# Redesigning a minibinder against nematode U2 small nuclear ribonucleoprotein A'

The target is a probable U2 small nuclear ribonucleoprotein A' from a nematode: MVRLTSELIDDSKQYINAVNDRELNLRGCKIPAIENLGGTRNQFDTIDFTDNDIRKLDNLPTLSRLRSLLFHNNRIQQIQPTIGNALPGLTMLILTNNNICELGDLEPLASLPKLEYLSLIGNPVVHKPQYRLFVIFKMPQVRVLDFKRVRLAVRMFFYSLHRLVFSTHSIQGG

The starting design is a 73-residue minibinder: MDLSDEEIKKLAELFKVNPEEFSEIVEKLKKSDEGRRIFKFFYLFMRKYDRSDKNDEKNVRKFLDFLRDFIKD

The predicted pose of the binder on its target:
Amino acid sequence: MVRLTSELIDDSKQYINAVNDRELNLRGCKIPAIENLGGTRNQFDTIDFTDNDIRKLDNLPTLSRLRSLLFHNNRIQQIQPTIGNALPGLTMLILTNNNICELGDLEPLASLPKLEYLSLIGNPVVHKPQYRLFVIFKMPQVRVLDFKRVRLAVRMFFYSLHRLVFSTHSIQGG
Amino acid sequence: MDLSDEEIKKLAELFKVNPEEFSEIVEKLKKSDEGRRIFKFFYLFMRKYDRSDKNDEKNVRKFLDFLRDFIKD
């Protein structure tokens, strides 16, 4: 068991990456739970948690500078409901190969106001009926989901379905 | 986005894609803010890439196809 401590953060690799983000590399540290991220001093654009054992995306301080989070190959099942308060500037979230199972478990991601790029590939939830339409409806800010653009035509089709439903209910009983 | 020609060649070799094609993709992505953000998303996704992992190879192919589709617009 390796606790995520301020000391581990200080001892981990920190650098400017190839896309000019200040990055904290916590890859492969056998971390079981998020804690102590105040130790980052809000100094990073990107934090890489790839290949750890994290089960919940929770326990986050306010990290207003953070733009990208990488959780590839973790065990995340649950996401804290108010994650948007902690990560107001987050634009990219990679949850590839985690364990999110139900569409309702995705609801907290809607609170991320700047989220544009999301990967859920390799989670059980992607196999649920109407998964893609559910995410597009709940998270209209997301522009790329699972490496496919959310095209304007798809958004217009979704809005048309809503207008049709409201139009048939809104007036004349006939 | 400050990738050198040599860095582009190394990435193309890693991903088993034609270096000329990949360089062309990168150049077209540089032309807009959206393209640069998409390249960042690709780069950050590929940081975990393990050539010996078959799932990683499949995901690289999906993302390369996405990039090809994006630059056609």

The site spans several target strands and their adjoining loops. Leu70, Met92, Ile94 and Tyr117 form a largely hydrophobic surface, extended by Val144 and Phe147, with charged groups supplied by Asp21, Glu23, Arg27, Glu116, Arg149 and Arg151. The binder meets it mainly through helices 3 and 4 and the loop between them.

All structures and binding effects here are computed, not measured in a laboratory. Each variant alters the current lead, the best binder design up to that point.

## 1. Glu34Arg/Ile38Phe

On binder helix 3, Glu34 grazes target Tyr117 and Arg149, while Ile38 rests against Tyr117. With both substitutions in place, the binder is predicted to bind less well, and the starting design stays. No reliable bound arrangement emerges. Repulsion from target Arg149 or crowding at Tyr117 could be responsible.

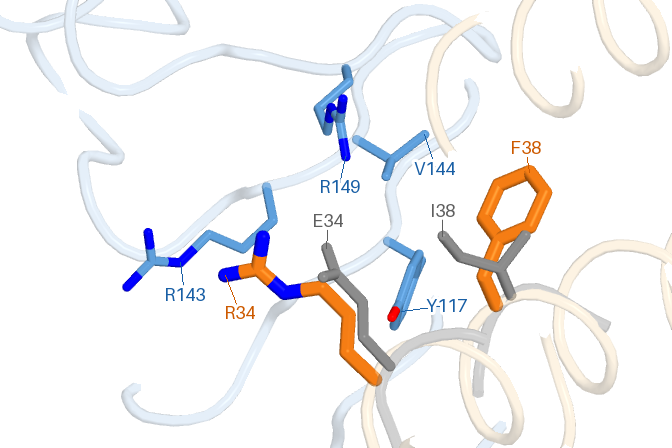
Glu34Arg/Ile38Phe is shown near target Tyr117 and Arg149, with old side chains gray, new ones orange and target residues blue. Throughout, dashed lines are the polar contacts of just the one model drawn; some don't hold up in repeat predictions, and the text doesn't count them.

## 2. Phe63His/Phe70Leu

On helix 4, binder Phe63 lies against target Phe147, and binder Phe70 against target Arg149. Carrying these substitutions, the binder is expected to bind about as before, so neither is kept. Both new side chains retain those partners, suggesting that neither position strictly requires phenylalanine.

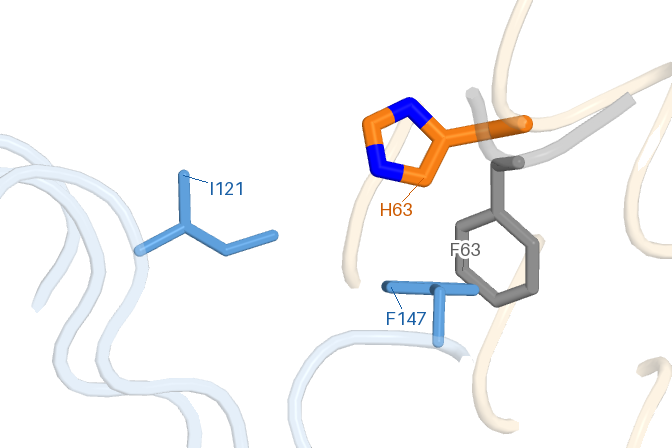
Phe63His is shown with target Ile121 and Phe147.

## 3. Asp2Glu/Phe41His

Binder Asp2, in the N-terminal loop, only brushes target Ala18 and Asn20. Binder Phe41, on helix 3, sits among target Met92, Ile94, Tyr117, Leu118, Val144 and Phe147. With this pair, predicted affinity decreases, and the variant is dropped. Its placement on the target is uncertain, but a smaller, more polar ring at 41 probably suits those hydrophobic neighbors poorly.

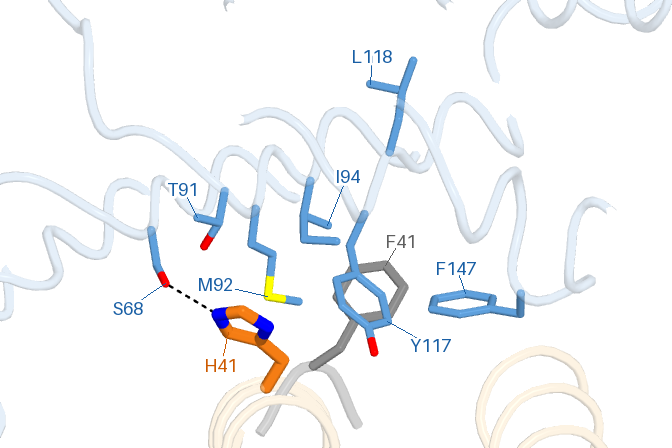
Phe41His is shown among target Met92, Ile94, Tyr117 and Phe147.

## 4. Arg37Tyr/Asp73Glu

Arg37, on binder helix 3, forms a salt bridge with target Glu116 and leans on Tyr117. The binder's terminal Asp73 pairs with target Arg149 and Arg151. The variant deserves a look because it greatly impairs modelled binding; it is discarded. There is no dependable complex to inspect. Tyrosine cannot replace a salt bridge, whereas glutamate preserves the charge, so position 37 is the likelier cause.

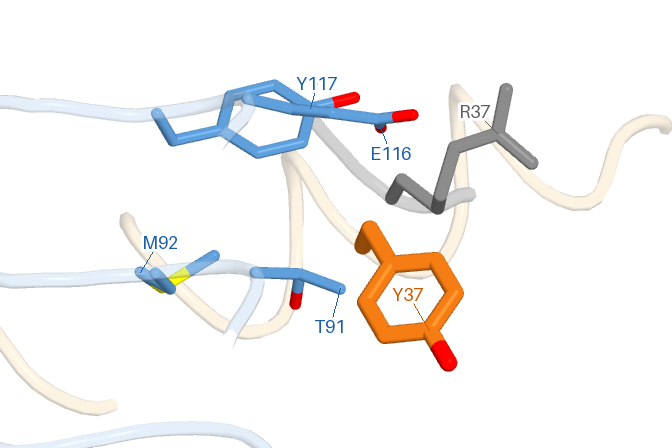
Arg37Tyr is shown beside target Glu116 and Tyr117.

## 5. Glu34Asp

This shortens binder Glu34, which skims target Tyr117 and Arg149. Relative to the current lead, predicted binding deteriorates, so glutamate stays. The variant cannot be placed reliably, and such light contacts do not explain the loss. Aspartate's lower helix propensity might.

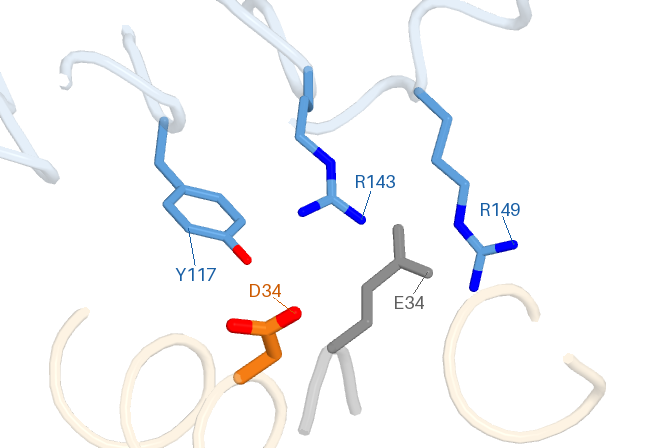
Glu34Asp is shown near target Tyr117, Arg143 and Arg149.

## 6. Phe41Trp/Phe45His

Binder Phe41 occupies the hydrophobic patch around target Met92 and Tyr117. One turn along helix 3, Phe45 touches target His72, Ile94, Thr96 and Phe147. After these substitutions, computed binding improves greatly, and the variant becomes the current lead.

Binder Trp41 now reaches target Leu93 and Ser119, though it gives up Val144 and Phe147. Binder His45 keeps target Ile94 and Phe147 and hydrogen-bonds to Ser119, while binder Met46 also meets Phe147. The larger indole may cover the strands better, with a polar neighbor suiting the serine, but the two contributions are not separated here.

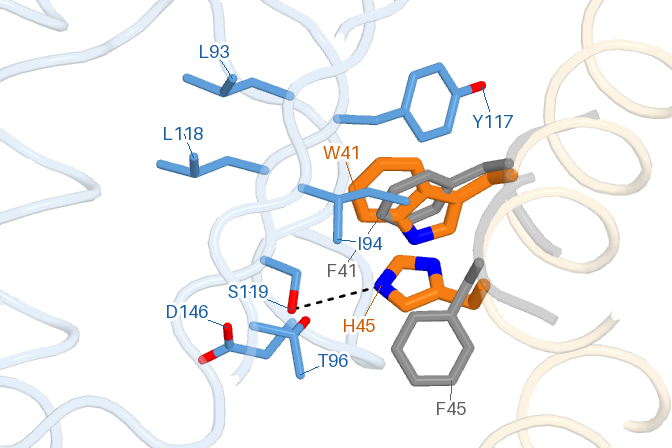
Phe41Trp/Phe45His is shown with target Leu93, Ile94, Tyr117 and Ser119.

## 7. His45Arg/Phe63Asn

Binder His45 contacts target Ile94, Ser119 and Phe147, sharing the last with binder Phe63. With arginine and asparagine in place, the binder is predicted to bind more weakly, and the lead stands.

Those contacts survive, and binder Arg45 adds a backbone hydrogen bond with target His72. However, binder Met46 and Phe66 leave target Phe147, and binder Trp41 loses target Leu93. Looser packing may outweigh the added bond.

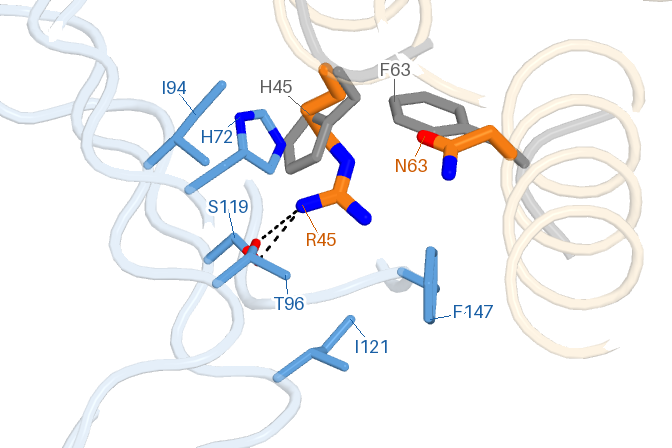
His45Arg/Phe63Asn is shown with target His72, Ser119 and Phe147.

## 8. Asp2Asn/Phe66Leu

In the current lead, binder Asp2 shares a main-chain hydrogen bond with target Ala18. Phe66, on binder helix 4, lies against target Val144, Phe147, Lys148 and Arg149. So substituted, the binder is expected to bind more readily, and both changes carry forward.

Binder Asn2 only grazes the target, and Leu66 loses target Val144, but binder Asp69 gains a salt bridge with target Arg149. The smaller leucine may allow that pairing, although either substitution could account for the gain.

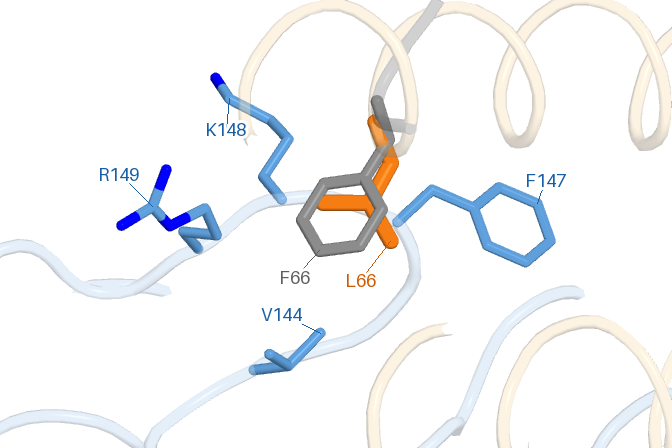
Phe66Leu is shown against target Val144, Phe147, Lys148 and Arg149.

## 9. Phe63Ser/Leu66Phe

Binder Phe63 and Leu66 both touch target Phe147, with the leucine also reaching Lys148 and Arg149. With this pair, modelled affinity falls, so the lead is unchanged.

Binder Ser63 still meets target Phe147 and the restored Phe66 regains target Val144, but a hydrogen bond that the lead makes from Trp41 to the backbone of target Asp146 disappears. Removing the ring at 63, reversing the change at 66, or both may be responsible.

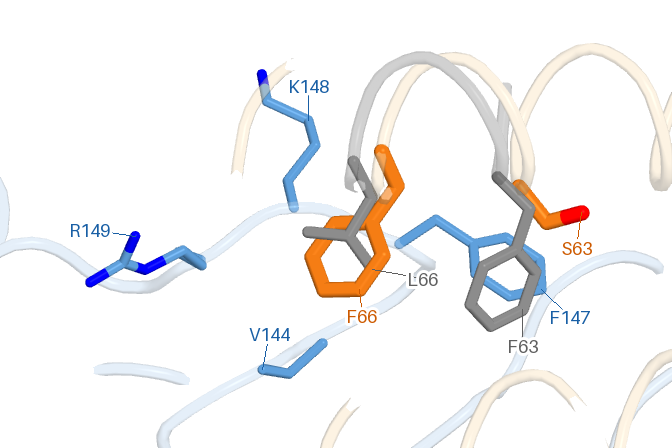
Phe63Ser/Leu66Phe is shown with target Val144, Phe147, Lys148 and Arg149.

## 10. Trp41Thr/Phe70Glu

Binder Trp41 covers target Met92 to Ile94 and Tyr117 to Ser119 and bonds to the Asp146 backbone. Binder Phe70 rests on target Arg149. This pair merits attention because it severely impairs predicted binding; it is not kept.

Binder Thr41 reaches only target Met92, Tyr117 and Phe147, and hydrogen bonds to target Ser68, Ser119 and Asp146 vanish. The new salt bridge from binder Glu70 to target Arg149 apparently cannot compensate.

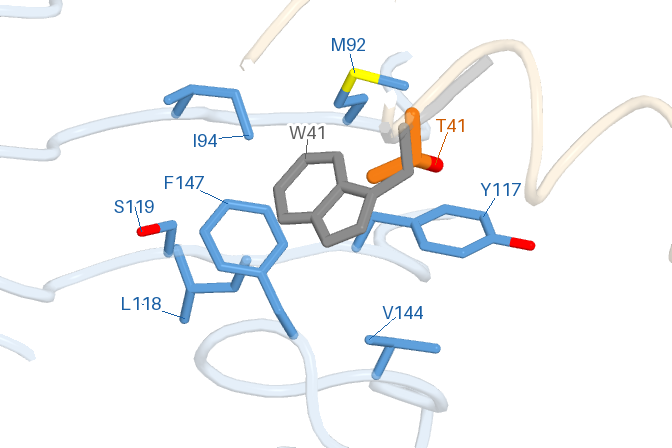
Trp41Thr is shown among target Met92, Ile94, Tyr117 and Phe147.

## 11. Phe70Val

Here binder Phe70, lying against target Arg149, changes alone. Relative to the current lead, computed binding is essentially unchanged, and phenylalanine stays. Valine still touches the arginine, while nearby contacts shift. A modest nonpolar side chain seems sufficient.

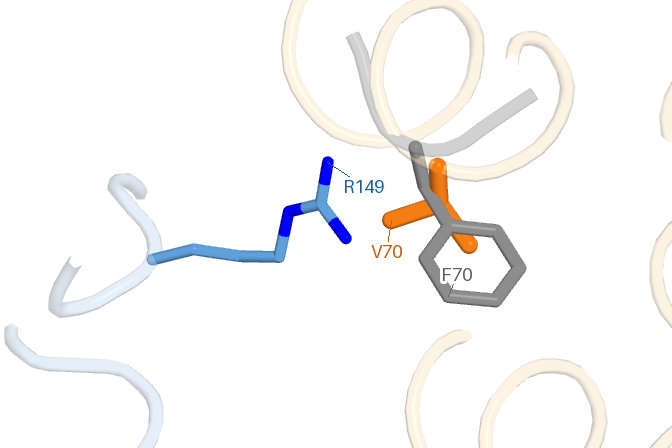
Phe70Val is shown beside target Arg149.

## 12. Glu34Tyr/Lys48Gln

Binder Glu34 brushes target Tyr117, Arg143 and Arg149, and Lys48, in the binder loop after helix 3, touches target His72. After these substitutions, predicted binding deteriorates, and the lead remains.

Binder Tyr34 makes only glancing contact, while Gln48 hydrogen-bonds to target Arg27, Thr50 and His72. These contacts do not explain the loss, though the other replacements of binder Glu34 also accompany weaker predictions.

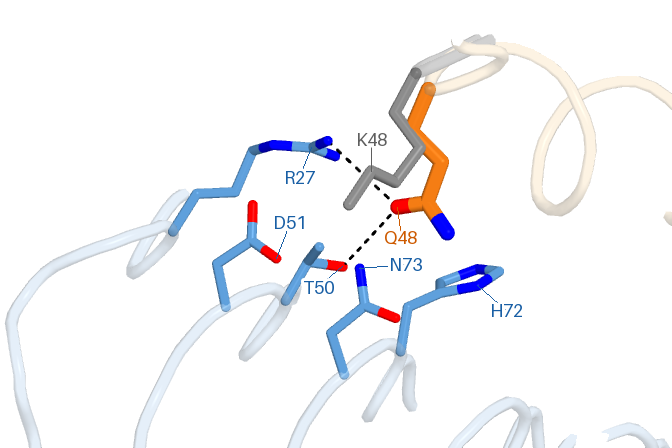
Lys48Gln is shown with target Arg27, Thr50 and His72.

## 13. Trp41Ser

This removes the binder indole that spans the strands around target Ile94 and Tyr117. With serine in place, the binder is predicted to bind far worse, so tryptophan stays.

Binder Ser41 touches only target Met92 and Tyr117, and the hydrogen bonds to target Ser68, Ser119 and Asp146 again disappear. This single substitution isolates the importance of position 41, whose bulk probably both covers the patch and steadies its neighbors.

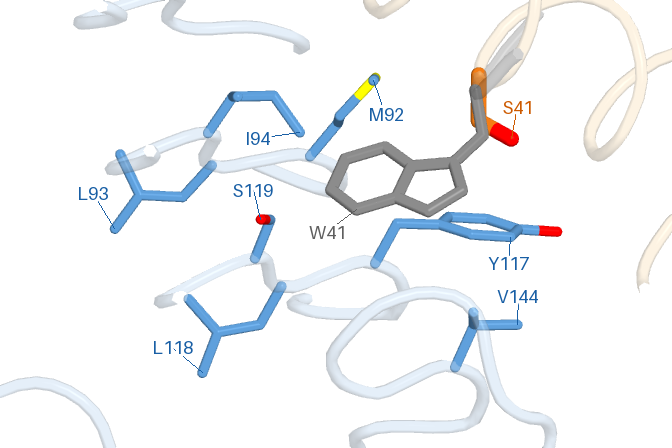
Trp41Ser is shown among target Met92, Leu93, Ile94 and Tyr117.

## 14. His45Asn

Binder His45 lies against target Ile94 and Phe147 and hydrogen-bonds to Ser119. Carrying asparagine, the binder is expected to bind much as before, and histidine is retained. Asparagine keeps the packing without the hydrogen bond, suggesting that this bond contributes little.

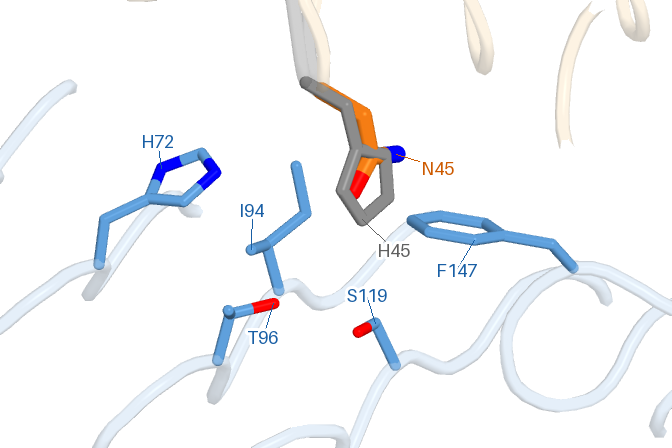
His45Asn is shown with target Ile94, Ser119 and Phe147.

## 15. Lys48His

Binder Lys48 rests against target His72, next to binder Arg47, which sits close to target Arg27. With histidine at 48, predicted affinity increases, and this becomes the current lead.

Binder His48 lies against target Arg27 and hydrogen-bonds to it, and the close approach between the two arginines disappears. Binder Asn2 also gains a hydrogen bond to target Asn20. Less repulsion and the ring's packing plausibly help. Glutamine also removes the charge, but its effect is obscured by the accompanying Glu34Tyr.

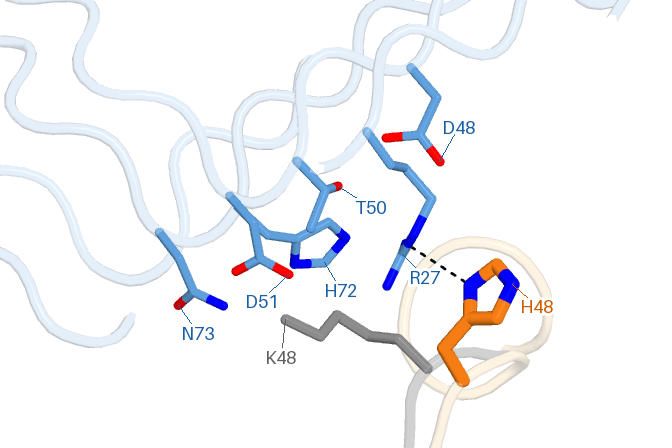
Lys48His is shown with target Arg27, Thr50 and His72.

## 16. Leu44Tyr/Asp73Lys

Leu44, on binder helix 3, touches target Leu70, and binder Asp73 pairs with target Arg149 and Arg151. The combination is worth examining because it impairs modelled binding; it is set aside.

Binder Tyr44 packs more broadly and hydrogen-bonds to target Asn17, Asp21 and Thr46. Binder Lys73, however, loses the salt bridges and brings positive charge near target Arg149. That reversal may outweigh whatever tyrosine offers.

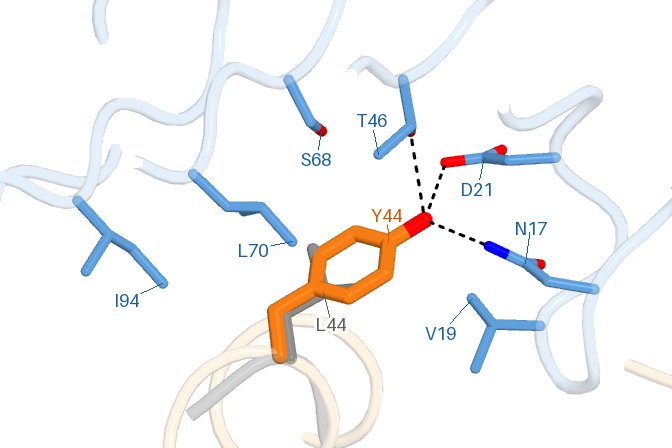
Leu44Tyr is shown with target Asn17, Asp21, Thr46 and Leu70.

## The final design and what the target wants

The best design is variant 15, which carries Asp2Asn/Phe41Trp/Phe45His/Lys48His/Phe66Leu and is predicted to bind far better than the start, with a confidently modelled interface: MNLSDEEIKKLAELFKVNPEEFSEIVEKLKKSDEGRRIFKWFYLHMRHYDRSDKNDEKNVRKFLDLLRDFIKD

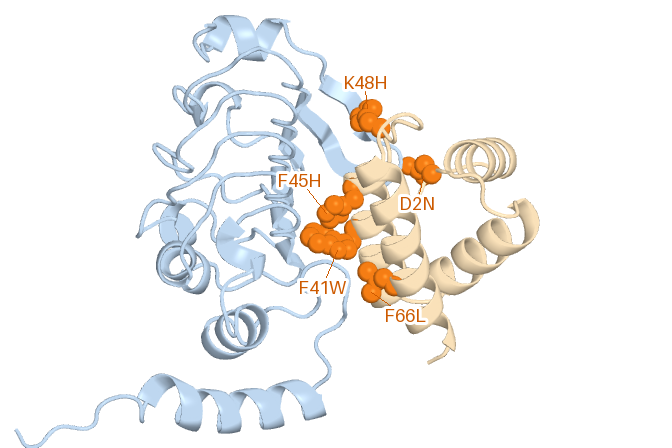
The final complex shows the target in pale blue and the binder in pale orange, with side chains that differ from the start as orange spheres.

The predictions favor, above all, a large aromatic at binder position 41, where tryptophan covers the target's hydrophobic strands and bonds to the backbone of its Asp146. Beside it, binder position 45 accepts a compact polar residue, histidine or asparagine, and position 48 favors histidine over lysine near target Arg27. On binder helix 4, the favored combination has a ring at 63 and leucine at 66, though both inferences rest on paired substitutions. Position 70 tolerates smaller nonpolar residues.

The favored design also matches the target's charges: binder Arg37, Lys40 and Arg47 meet target acids, while binder Asp69 and Asp73 meet target Arg149 and Arg151. The predictions argue against shrinking binder residue 41, replacing Glu34 despite its sparse contacts, and probably removing the charge at 37 or reversing it at 73. Added hydrogen bonds or salt bridges do not reliably improve predicted binding when packing or charge matching is lost elsewhere.